# Design review: a minibinder against 2-dehydro-3-deoxyphosphogluconate aldolase

The target was 2-dehydro-3-deoxyphosphogluconate aldolase from Bacillota.

Target sequence: MSKDYDAVKELGLCVLHVGINADGDEDAMRIAQEFQDLMGFLPRVGNSSIFSSDLIEIMKKDGPGEKGHIAIGTHDVKAAAEFFEKRGMGLKKETEKYTEDGRLMFVYLDKQIAGFAIHLKLY

Starting binder: RLELDADGRAEFEVTADGREYTMEIQYDPNTPDGAREFQVSFFDPRGRLSAGAAFVLEGDDLILRNTNVSPEQARVARAYILELLR

Structure prediction before any mutation:
């Protein structure tokens, strides 16, 4: 039973974006310019980050994870989080965010994998 | 009258610091941090990203949270955002 369980299919998991950690605003701008120049990713400059398309988030400073972060989308963040908790991957409770109707929409997991922080996001 | 499109975006041809830009404004009514944010990007005449800023809307106040723009670029961006809010 357990080896036939496909968490990606059962929880509807997908990668929404990969986070890159920059060393300040000017570094983040340089990285965004490089993605635009070489890959045609159109930038959207926000307060804490720049999105190079919806695929890449460039954190301006203090970005999570030693090497960056991976945003995992799911239709049910609570169900995914419960599944991961049973396997020993807990939540950073202080990072939880909820929709107006009370559904868990965002949370960081409490462990990094290969230097990447991981967050779940409702999509 | 200035309007955001159905995706919350608008583009304007502007001049700042004696240079021409395409200024793109994207409104995000609910960022991951729960903010209402106008995301502004300045593209030079070749279409390359030249500068950018974010304005967070707190009540009736637009708060500049990014200093990647010159003072004139910030003033132009703010003026257009205020017009979009009318």
């Amino acid at each position: 039973m357990s080896k036939d369980y496909d968490a990606v299919k059962e929880l509807g998991l997908c990668v929404l974006h990969v986070g890159i950690n920059a060393d300040g605003d000017e570094d983040a701008m340089r990285i965004a310019q490089e993605f635009q120049d070489l890959m045609g990713f159109l930038p959207r400059v926000g307060n804490s980050s720049i999105f190079s398309s919806d695929l890449i988030e460039i954190m301006k400073k203090d970005g999570p994870g030693e090497k960056g972060h991976i945003a995992i989308g799911t239709h049910d963040v609570k169900a995914a989080a419960e599944f991961f908790e049973k396997r020993g991957m807990g939540l950073k409770k202080e990072t939880e965010k909820y929709t107006e109707d009370g559904r868990l929409m965002f949370v960081y997991l409490d462990k990094q994998i290969a230097g990447f922080a991981i967050h779940l996001k409702l999509y | 009258r200035l309007e955001l499109d159905a995706d919350g975006r608008a583009e304007f041809e502007v001049t700042a610091d004696g240079r021409e830009y395409t200024m793109e404004i994207q409104y995000d009514p609910n960022t991951p941090d729960g903010a209402r944010e106008f995301q502004v990007s300045f593209f030079d005449p070749r279409g390359r990203l030249s500068a950018g800023a974010a304005f967070v809307l707190e009540g009736d106040d637009l708060i500049l949270r990014n200093t990647n723009v010159s003072p004139e670029q910030a003033r132009v961006a703010r003026a257009y955002i205020l017009e979009l809010l009318r």

All structures were computer models, and all effects on binding were predicted from them rather than measured.

Trial 1. Gly47→Ser changed a binder loop residue whose backbone hydrogen-bonded to target Gln36. The predicted effect on binding was strongly negative, and the starting design remained the parent. The variant could not be placed reliably on the target. The loop may need a backbone conformation that glycine adopts more easily than other residues.

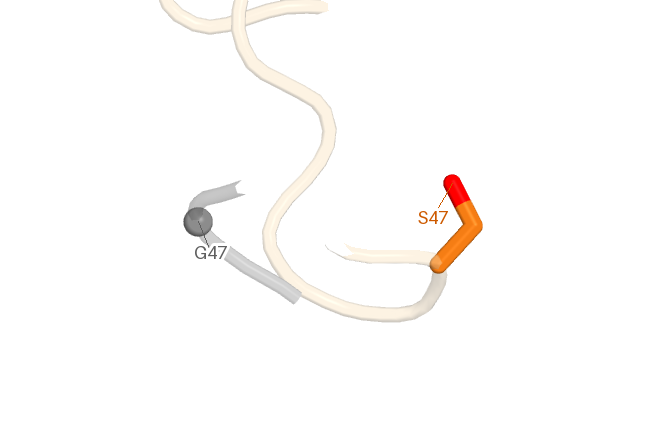
Gly47→Ser laid onto the parent's pose, with the old side chain gray, the new one orange and no target residue (blue in other close-ups) near enough to draw. The close-ups each come from a single predicted structure, whose polar contacts are dashed; the discussion ignores those that don't recur across predictions.

Trial 2. Glu37→Asn/Gln39→Asp/Leu49→Glu altered the binder's third strand and the following loop. Glu37 had touched target Gly46 and Asn47, Gln39 target Arg44 through Gly46, and Leu49 target Met29, Gln33, Gln36, Pro43 and Val45. The variant was predicted to associate far less readily than the parent and was dropped. No dependable pose emerged. A charge in leucine's largely nonpolar site was a plausible cause, though not an isolated one.

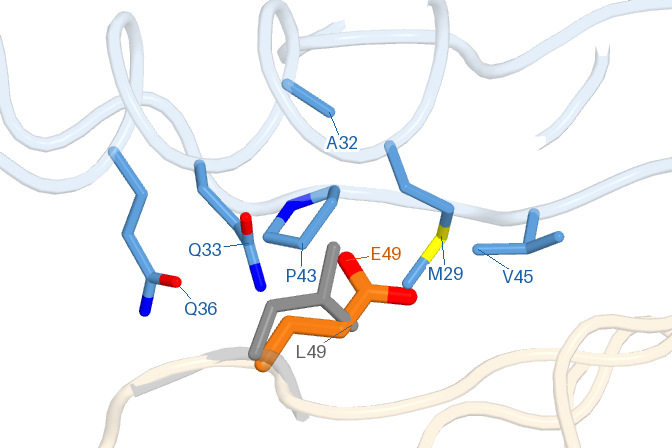
Leu49→Glu laid onto the parent's pose, among target Met29, Ala32, Gln33, Gln36, Pro43 and Val45.

Trial 3. Gln39→Asn shortened the strand residue that hydrogen-bonded to target Arg44 and lay along Val45 and Gly46. The design was predicted to bind worse, so glutamine stayed. Its placement was uncertain, but a shorter neutral amide probably could not keep the hydrogen bond to the arginine.

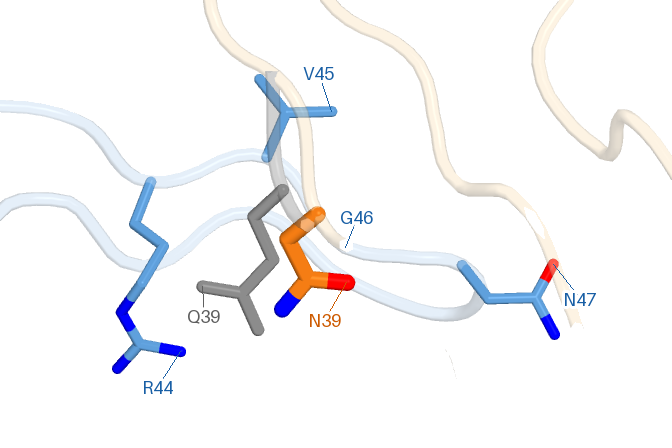
Gln39→Asn beside target Arg44, Val45, Gly46 and Asn47.

Trial 4. Leu49→Tyr enlarged the loop residue that nestled among target Met29, Pro43 and Val45 while its backbone bonded to target Gln33 and Gln36. Predicted affinity went sharply down, and the mutation was discarded. No convincing complex was found, perhaps because the ring could not fit without displacing that backbone.

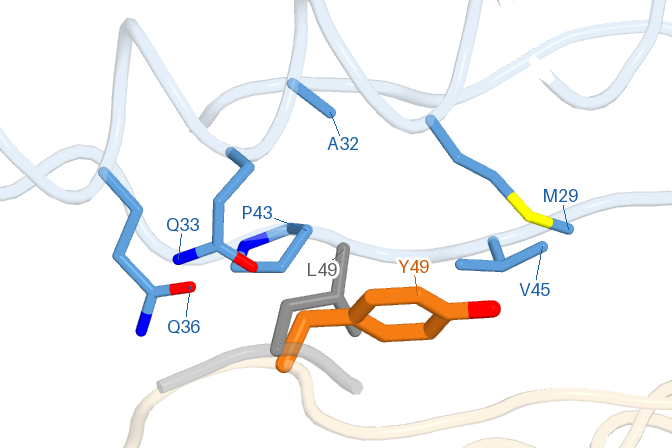
Leu49→Tyr among target Met29, Ala32, Gln33, Gln36, Pro43 and Val45.

Trial 5. Gln39→Asn/Asn66→Ser/Asn68→Ile changed the partner of target Arg44 and two loop residues. Asn66 had grazed target Asp25, Val45, Gly46 and Lys60, and Asn68 had rested on target Met29. The mutations were expected to leave the binder less able to bind and were not kept. The pose was unresolved. Gln39→Asn had been harmful alone and could account for the loss.

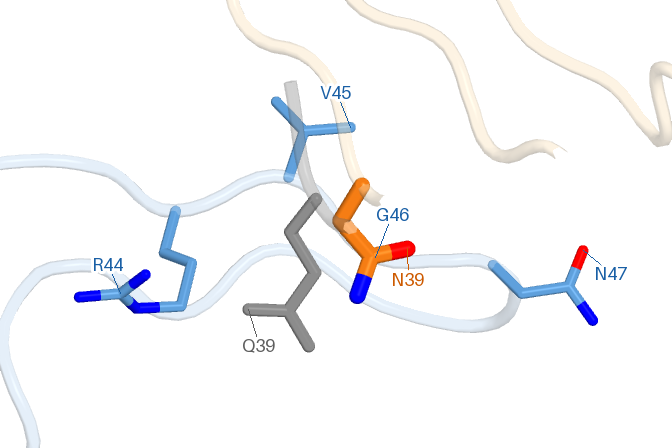
Gln39→Asn with target Arg44, Val45, Gly46 and Asn47.

Trial 6. Leu49→Asn put a polar group of similar size where leucine met target Met29, Pro43 and Val45. The computed effect on binding was strongly negative, and leucine stayed. The new contacts could not be established. With glutamate and tyrosine, this suggested that the site needed both leucine's shape and its hydrophobicity.

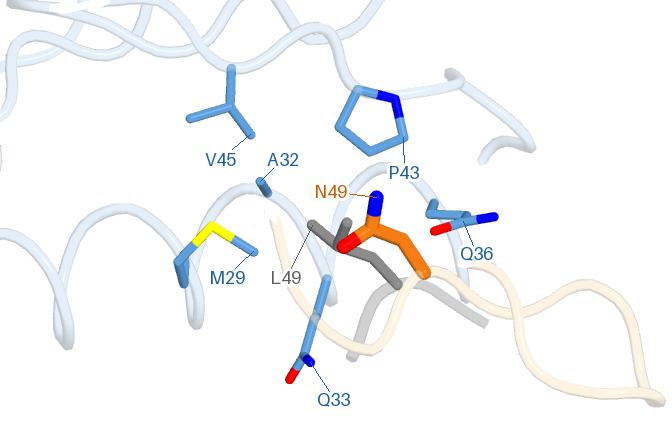
Leu49→Asn among target Met29, Ala32, Gln33, Gln36, Pro43 and Val45.

Trial 7. Asp33→Leu removed a charge from a binder loop in slight contact with target Ser48 and Lys97. The variant was predicted to associate less readily than the parent and was set aside. It had no reliable pose, but a hydroxyl and an amine presumably suited an acidic neighbour better than a hydrocarbon.

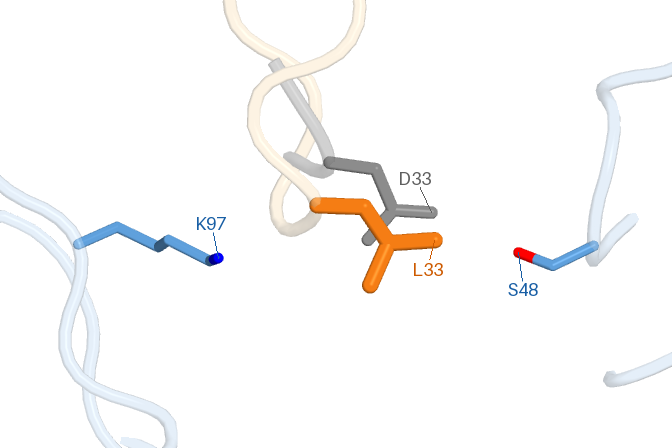
Asp33→Leu near target Ser48 and Lys97.

Trial 8. Pro32→Asp changed the adjacent loop residue, whose backbone hydrogen-bonded to target Lys97. The design was predicted to bind better and became the parent. Asp32 kept that bond, met target Phe106 and formed a salt bridge with target Lys121, while binder Val56 gained contact with target Asn47. The ion pair apparently outweighed repulsion from nearby target Glu57.

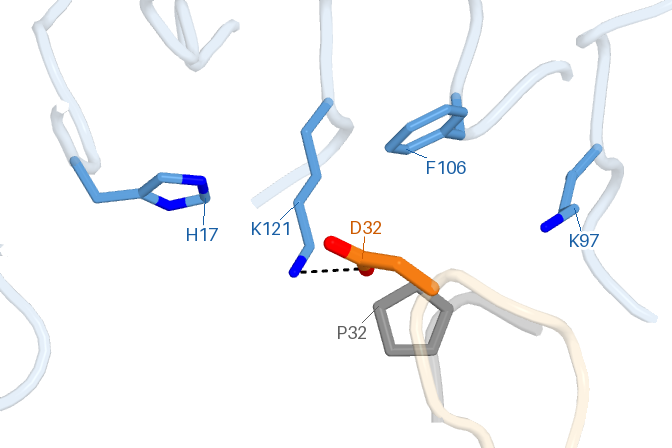
Pro32→Asp with target His17, Lys97, Phe106 and Lys121.

Trial 9. Ser41→Thr added a methyl group to a third-strand residue that only brushed target Pro43, Arg44 and Val45. Predicted affinity went up, and the mutation was carried forward. Thr41 sat against Pro43 and Val45 and hydrogen-bonded to the Val45 backbone. Binder Asn30 also reached target Met105 and binder Leu49 reached target Ala32, though the Val56 contact was lost. Threonine favors strands and probably filled a small gap while positioning its hydroxyl.

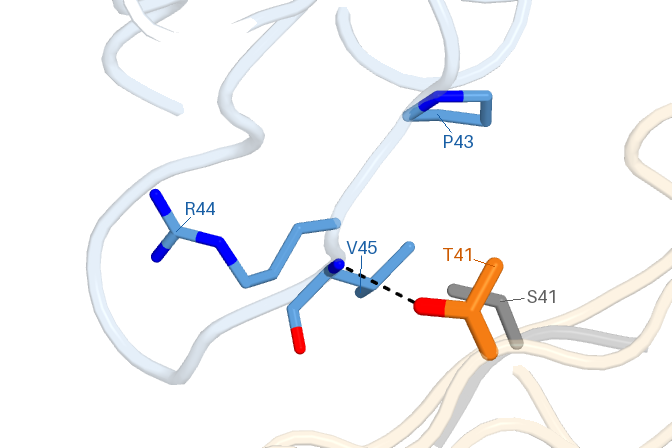
Ser41→Thr beside target Pro43, Arg44 and Val45.

Trial 10. Asn30→Leu/Arg65→Ala/Asn68→Ile replaced polar loop residues that touched target Met105, Asn47 and Met29, respectively. The variant was expected to be better able to bind and became the parent. Those contacts persisted, with Leu30 adding target Thr99 and Ile68 adding target Asp25 and Glu26. Nonpolar packing around the two methionines may have helped, but no single mutation could be credited.

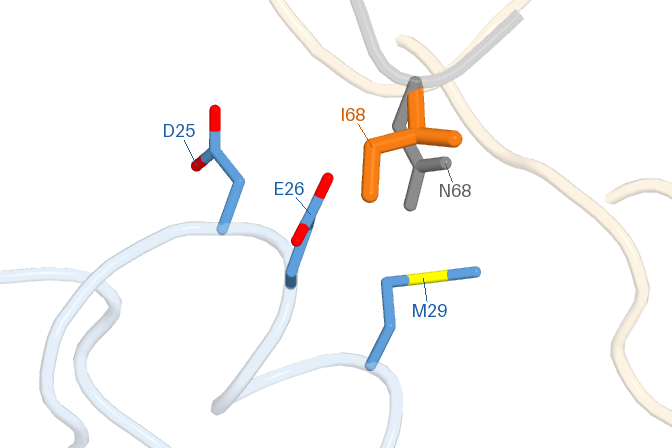
Asn68→Ile with target Asp25, Glu26 and Met29.

Trial 11. Ala53→Val enlarged a fourth-strand residue that scarcely reached target Val45. The predicted effect on binding was about neutral, and the parent was retained. Valine made the same marginal contact, so the extra bulk seemed to add no useful packing.

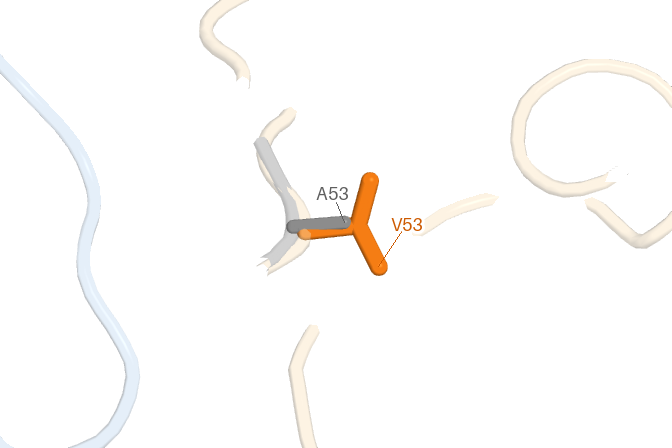
Ala53→Val, with no target residue near enough to draw.

Trial 12. Arg1→His/Thr31→Asn/Asp33→Glu changed three loop residues. Arg1 had no lasting target contact, Thr31 grazed target Met105, and Asp33 by now hydrogen-bonded to target Ser48. The variant was predicted to associate less readily than the parent and was dropped. His1 stayed free, and Asn31 and Glu33 made only glancing contacts. Binder Asp32 gained bonds to target Ser48 and Lys97 but lost its packing against target Phe106 and Lys121, while binder Leu30 left target Thr99. This rearrangement of the loop may have caused the loss.

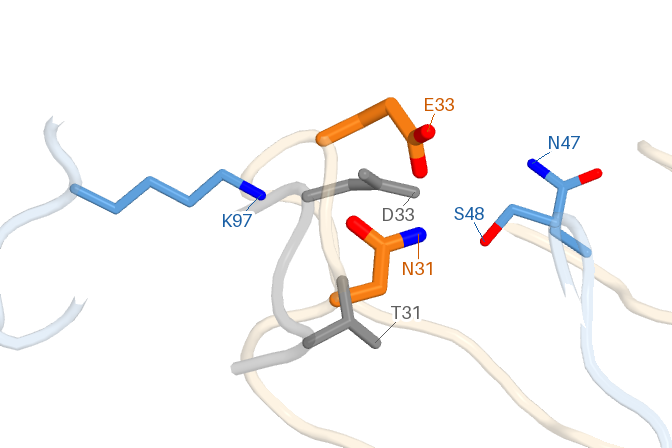
Asp33→Glu and Thr31→Asn near target Asn47, Ser48 and Lys97.

Trial 13. Leu30→Asn/Asp32→Pro/Gln39→Asn restored two starting residues and shortened a third. On the target, Leu30 had touched Thr99 and Met105, Asp32 had engaged Phe106 and Lys121, and Gln39 had bonded to Arg44. The design was predicted to bind far worse and was discarded. Asn30 held no stable contact, Pro32 offered only a backbone bond to target Lys97, and Asn39 lost Arg44. Weakening the loop and strand together probably explained the size of the drop.

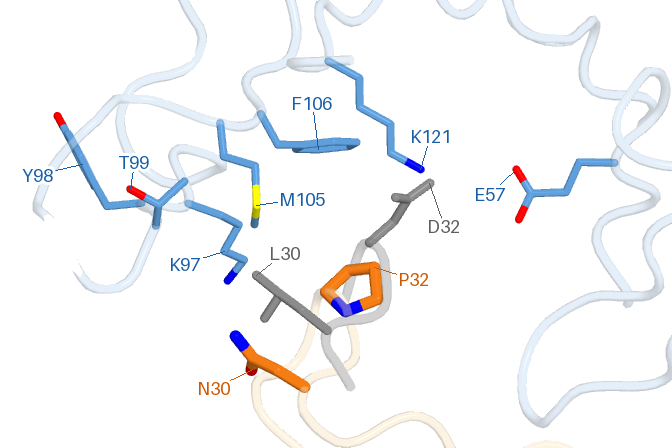
Asp32→Pro and Leu30→Asn with target Glu57, Lys97, Thr99, Met105, Phe106 and Lys121.

Trial 14. Asn66→Ser trimmed a loop residue lying loosely by target Asp25 and Lys60. Predicted affinity was essentially flat, and the parent stood. Serine was equally peripheral. Binder Leu30 lost target Thr99, suggesting that this contact mattered little.

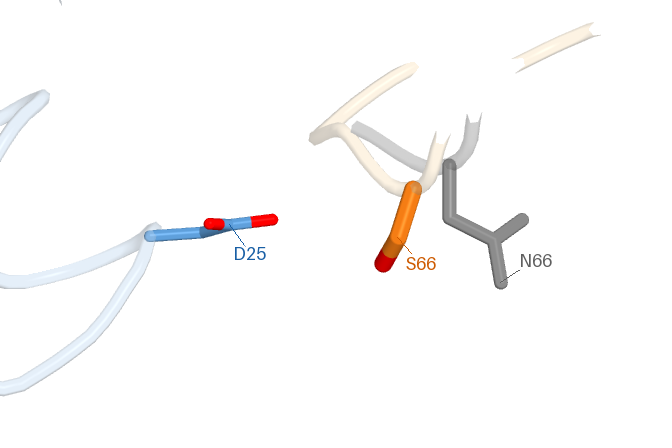
Asn66→Ser near target Asp25.

Trial 15. Gln26→Arg/Phe43→Ile/Gly47→Lys changed two strand residues, which rested on target Arg44 and Pro43 respectively, and the glycine bonded to target Gln36. The variant was expected to be much less able to bind and was not kept. Arg26 formed a salt bridge with target Asp54 but sat close to the positive Arg44. Ile43 hardly reached Pro43, while Lys47 kept the backbone bond. Binder Arg48 lost its salt bridge to target Asp37, and binder Thr41 and Leu49 lost some packing. Repulsion, the missing ring and loop strain could each have contributed.

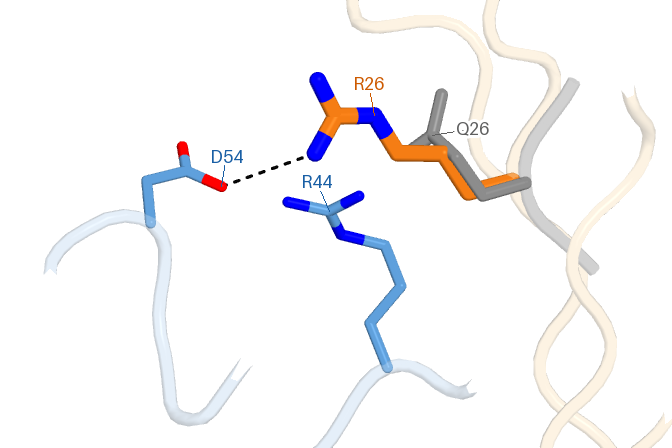
Gln26→Arg with target Arg44 and Asp54.

Trial 16. Glu24→Val/Gln39→Asp/Ala53→Val altered three strands. Glu24 and Ala53 had skimmed target Pro43 and Val45, respectively, and Gln39 had hydrogen-bonded to target Arg44. The computed effect on binding was roughly neutral, leaving the parent unchanged. Neither valine added contact, but Asp39 kept glutamine's packing and formed a salt bridge with Arg44. Its charge probably compensated for the shorter reach, as asparagine could not.

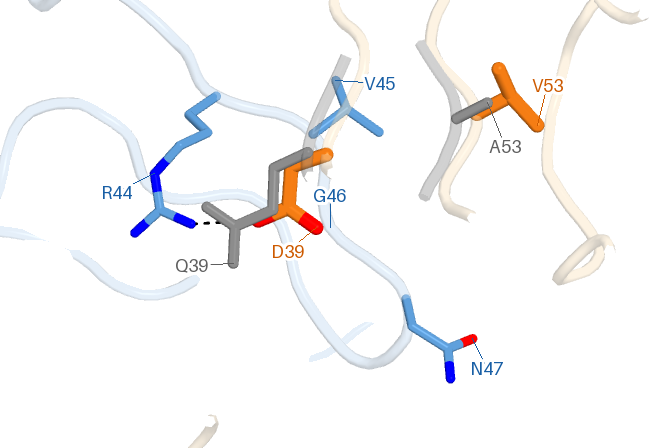
Gln39→Asp and Ala53→Val with target Arg44, Val45, Gly46 and Asn47.

Trial 17. Asp33→Glu lengthened the loop acid that hydrogen-bonded to target Ser48. The variant was predicted to associate about as readily as the parent, which was retained. Glu33 kept the bond, although binder Leu30 again lost target Thr99. Either acid seemed acceptable, so the loss in trial 12 likely involved the other mutations or their combination with this one.

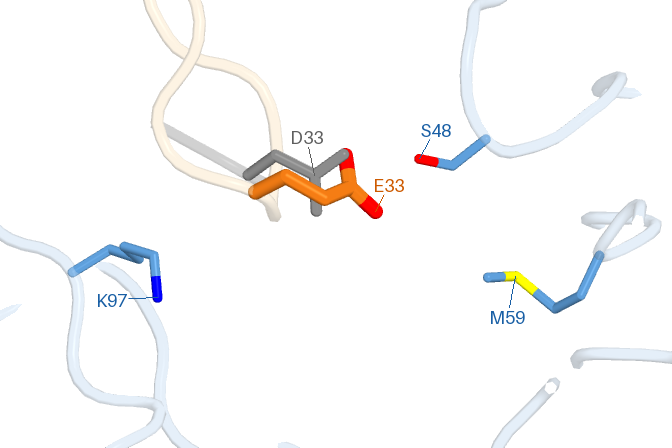
Asp33→Glu near target Ser48, Met59 and Lys97.

Trial 18. Gln26→His/Asp32→Glu/Gln39→Asn changed both glutamines touching target Arg44 and the acid paired with target Lys121. The design was predicted to bind far worse and was dropped. His26 still touched Arg44 and Glu32 kept the salt bridge, but Asn39 lost Arg44. Binder Leu30 and Ala65 also lost target Thr99 and Asn47, respectively. Asn39 was a likely contributor, though the contacts did not fully explain so large a decline.

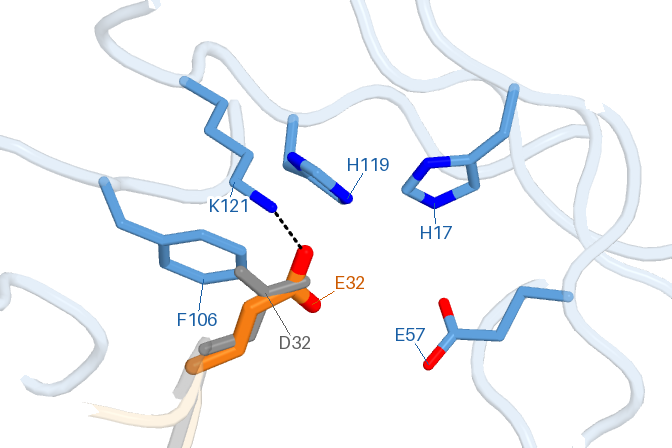
Asp32→Glu with target His17, Glu57, Phe106, His119 and Lys121.

Trial 19. Leu82→Val shortened a residue in the binder's helix that had no persistent target contact. Predicted affinity stayed about level, and the mutation was not adopted. Valine also remained off the interface, which probably explained the tolerance.

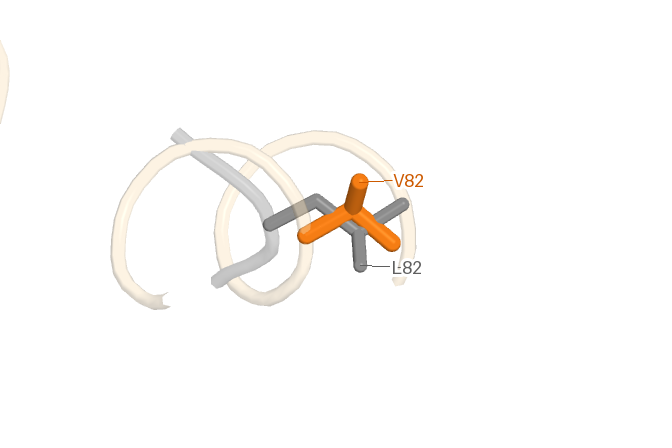
Leu82→Val, with no target residue near enough to draw.

The best design came from trial 10 and carried Asn30→Leu/Pro32→Asp/Ser41→Thr/Arg65→Ala/Asn68→Ile. It was predicted to bind far better than the start, with a confidently modelled interface.

Final binder: RLELDADGRAEFEVTADGREYTMEIQYDPLTDDGAREFQVTFFDPRGRLSAGAAFVLEGDDLILANTIVSPEQARVARAYILELLR

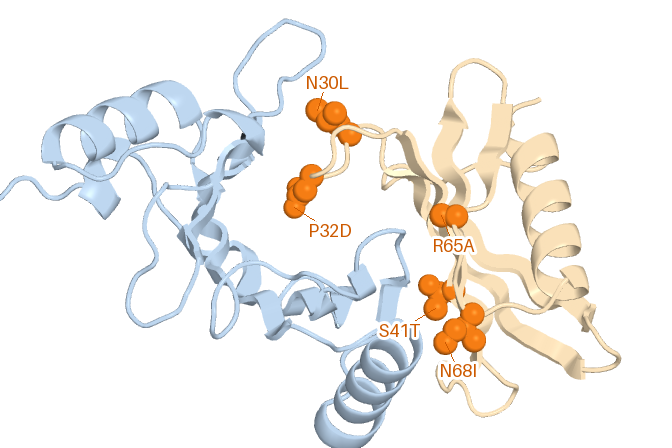
The final complex, with the target pale blue, the binder pale orange and side chains that differ from the start as orange spheres.

The predictions favored a binder strand running along target Pro43 to Asn47. Binder position 41 preferred threonine, which combined packing with a hydrogen bond to the target backbone. Position 39 needed to engage target Arg44: glutamine did so, aspartate appeared to substitute, and every variant with asparagine lost ground. In the following loop, Leu49 and Gly47 were both sensitive to replacement, and Arg48 paired with target Asp37. A second anchor favored acids, with aspartate at binder position 32 facing target Lys121 and either aspartate or glutamate at 33 facing target Ser48. Binder Leu30 and Ile68, each against a target methionine, were favored as a set with Ala65.

The predictions argued against polar or bulky aromatic residues at binder position 49, replacing Gly47, and leucine at 33. Evidence against a positive charge beside target Arg44, or against removing the ring of binder Phe43, came only from a combined trial. Conservative changes at binder positions 53, 66 and 82 made little predicted difference.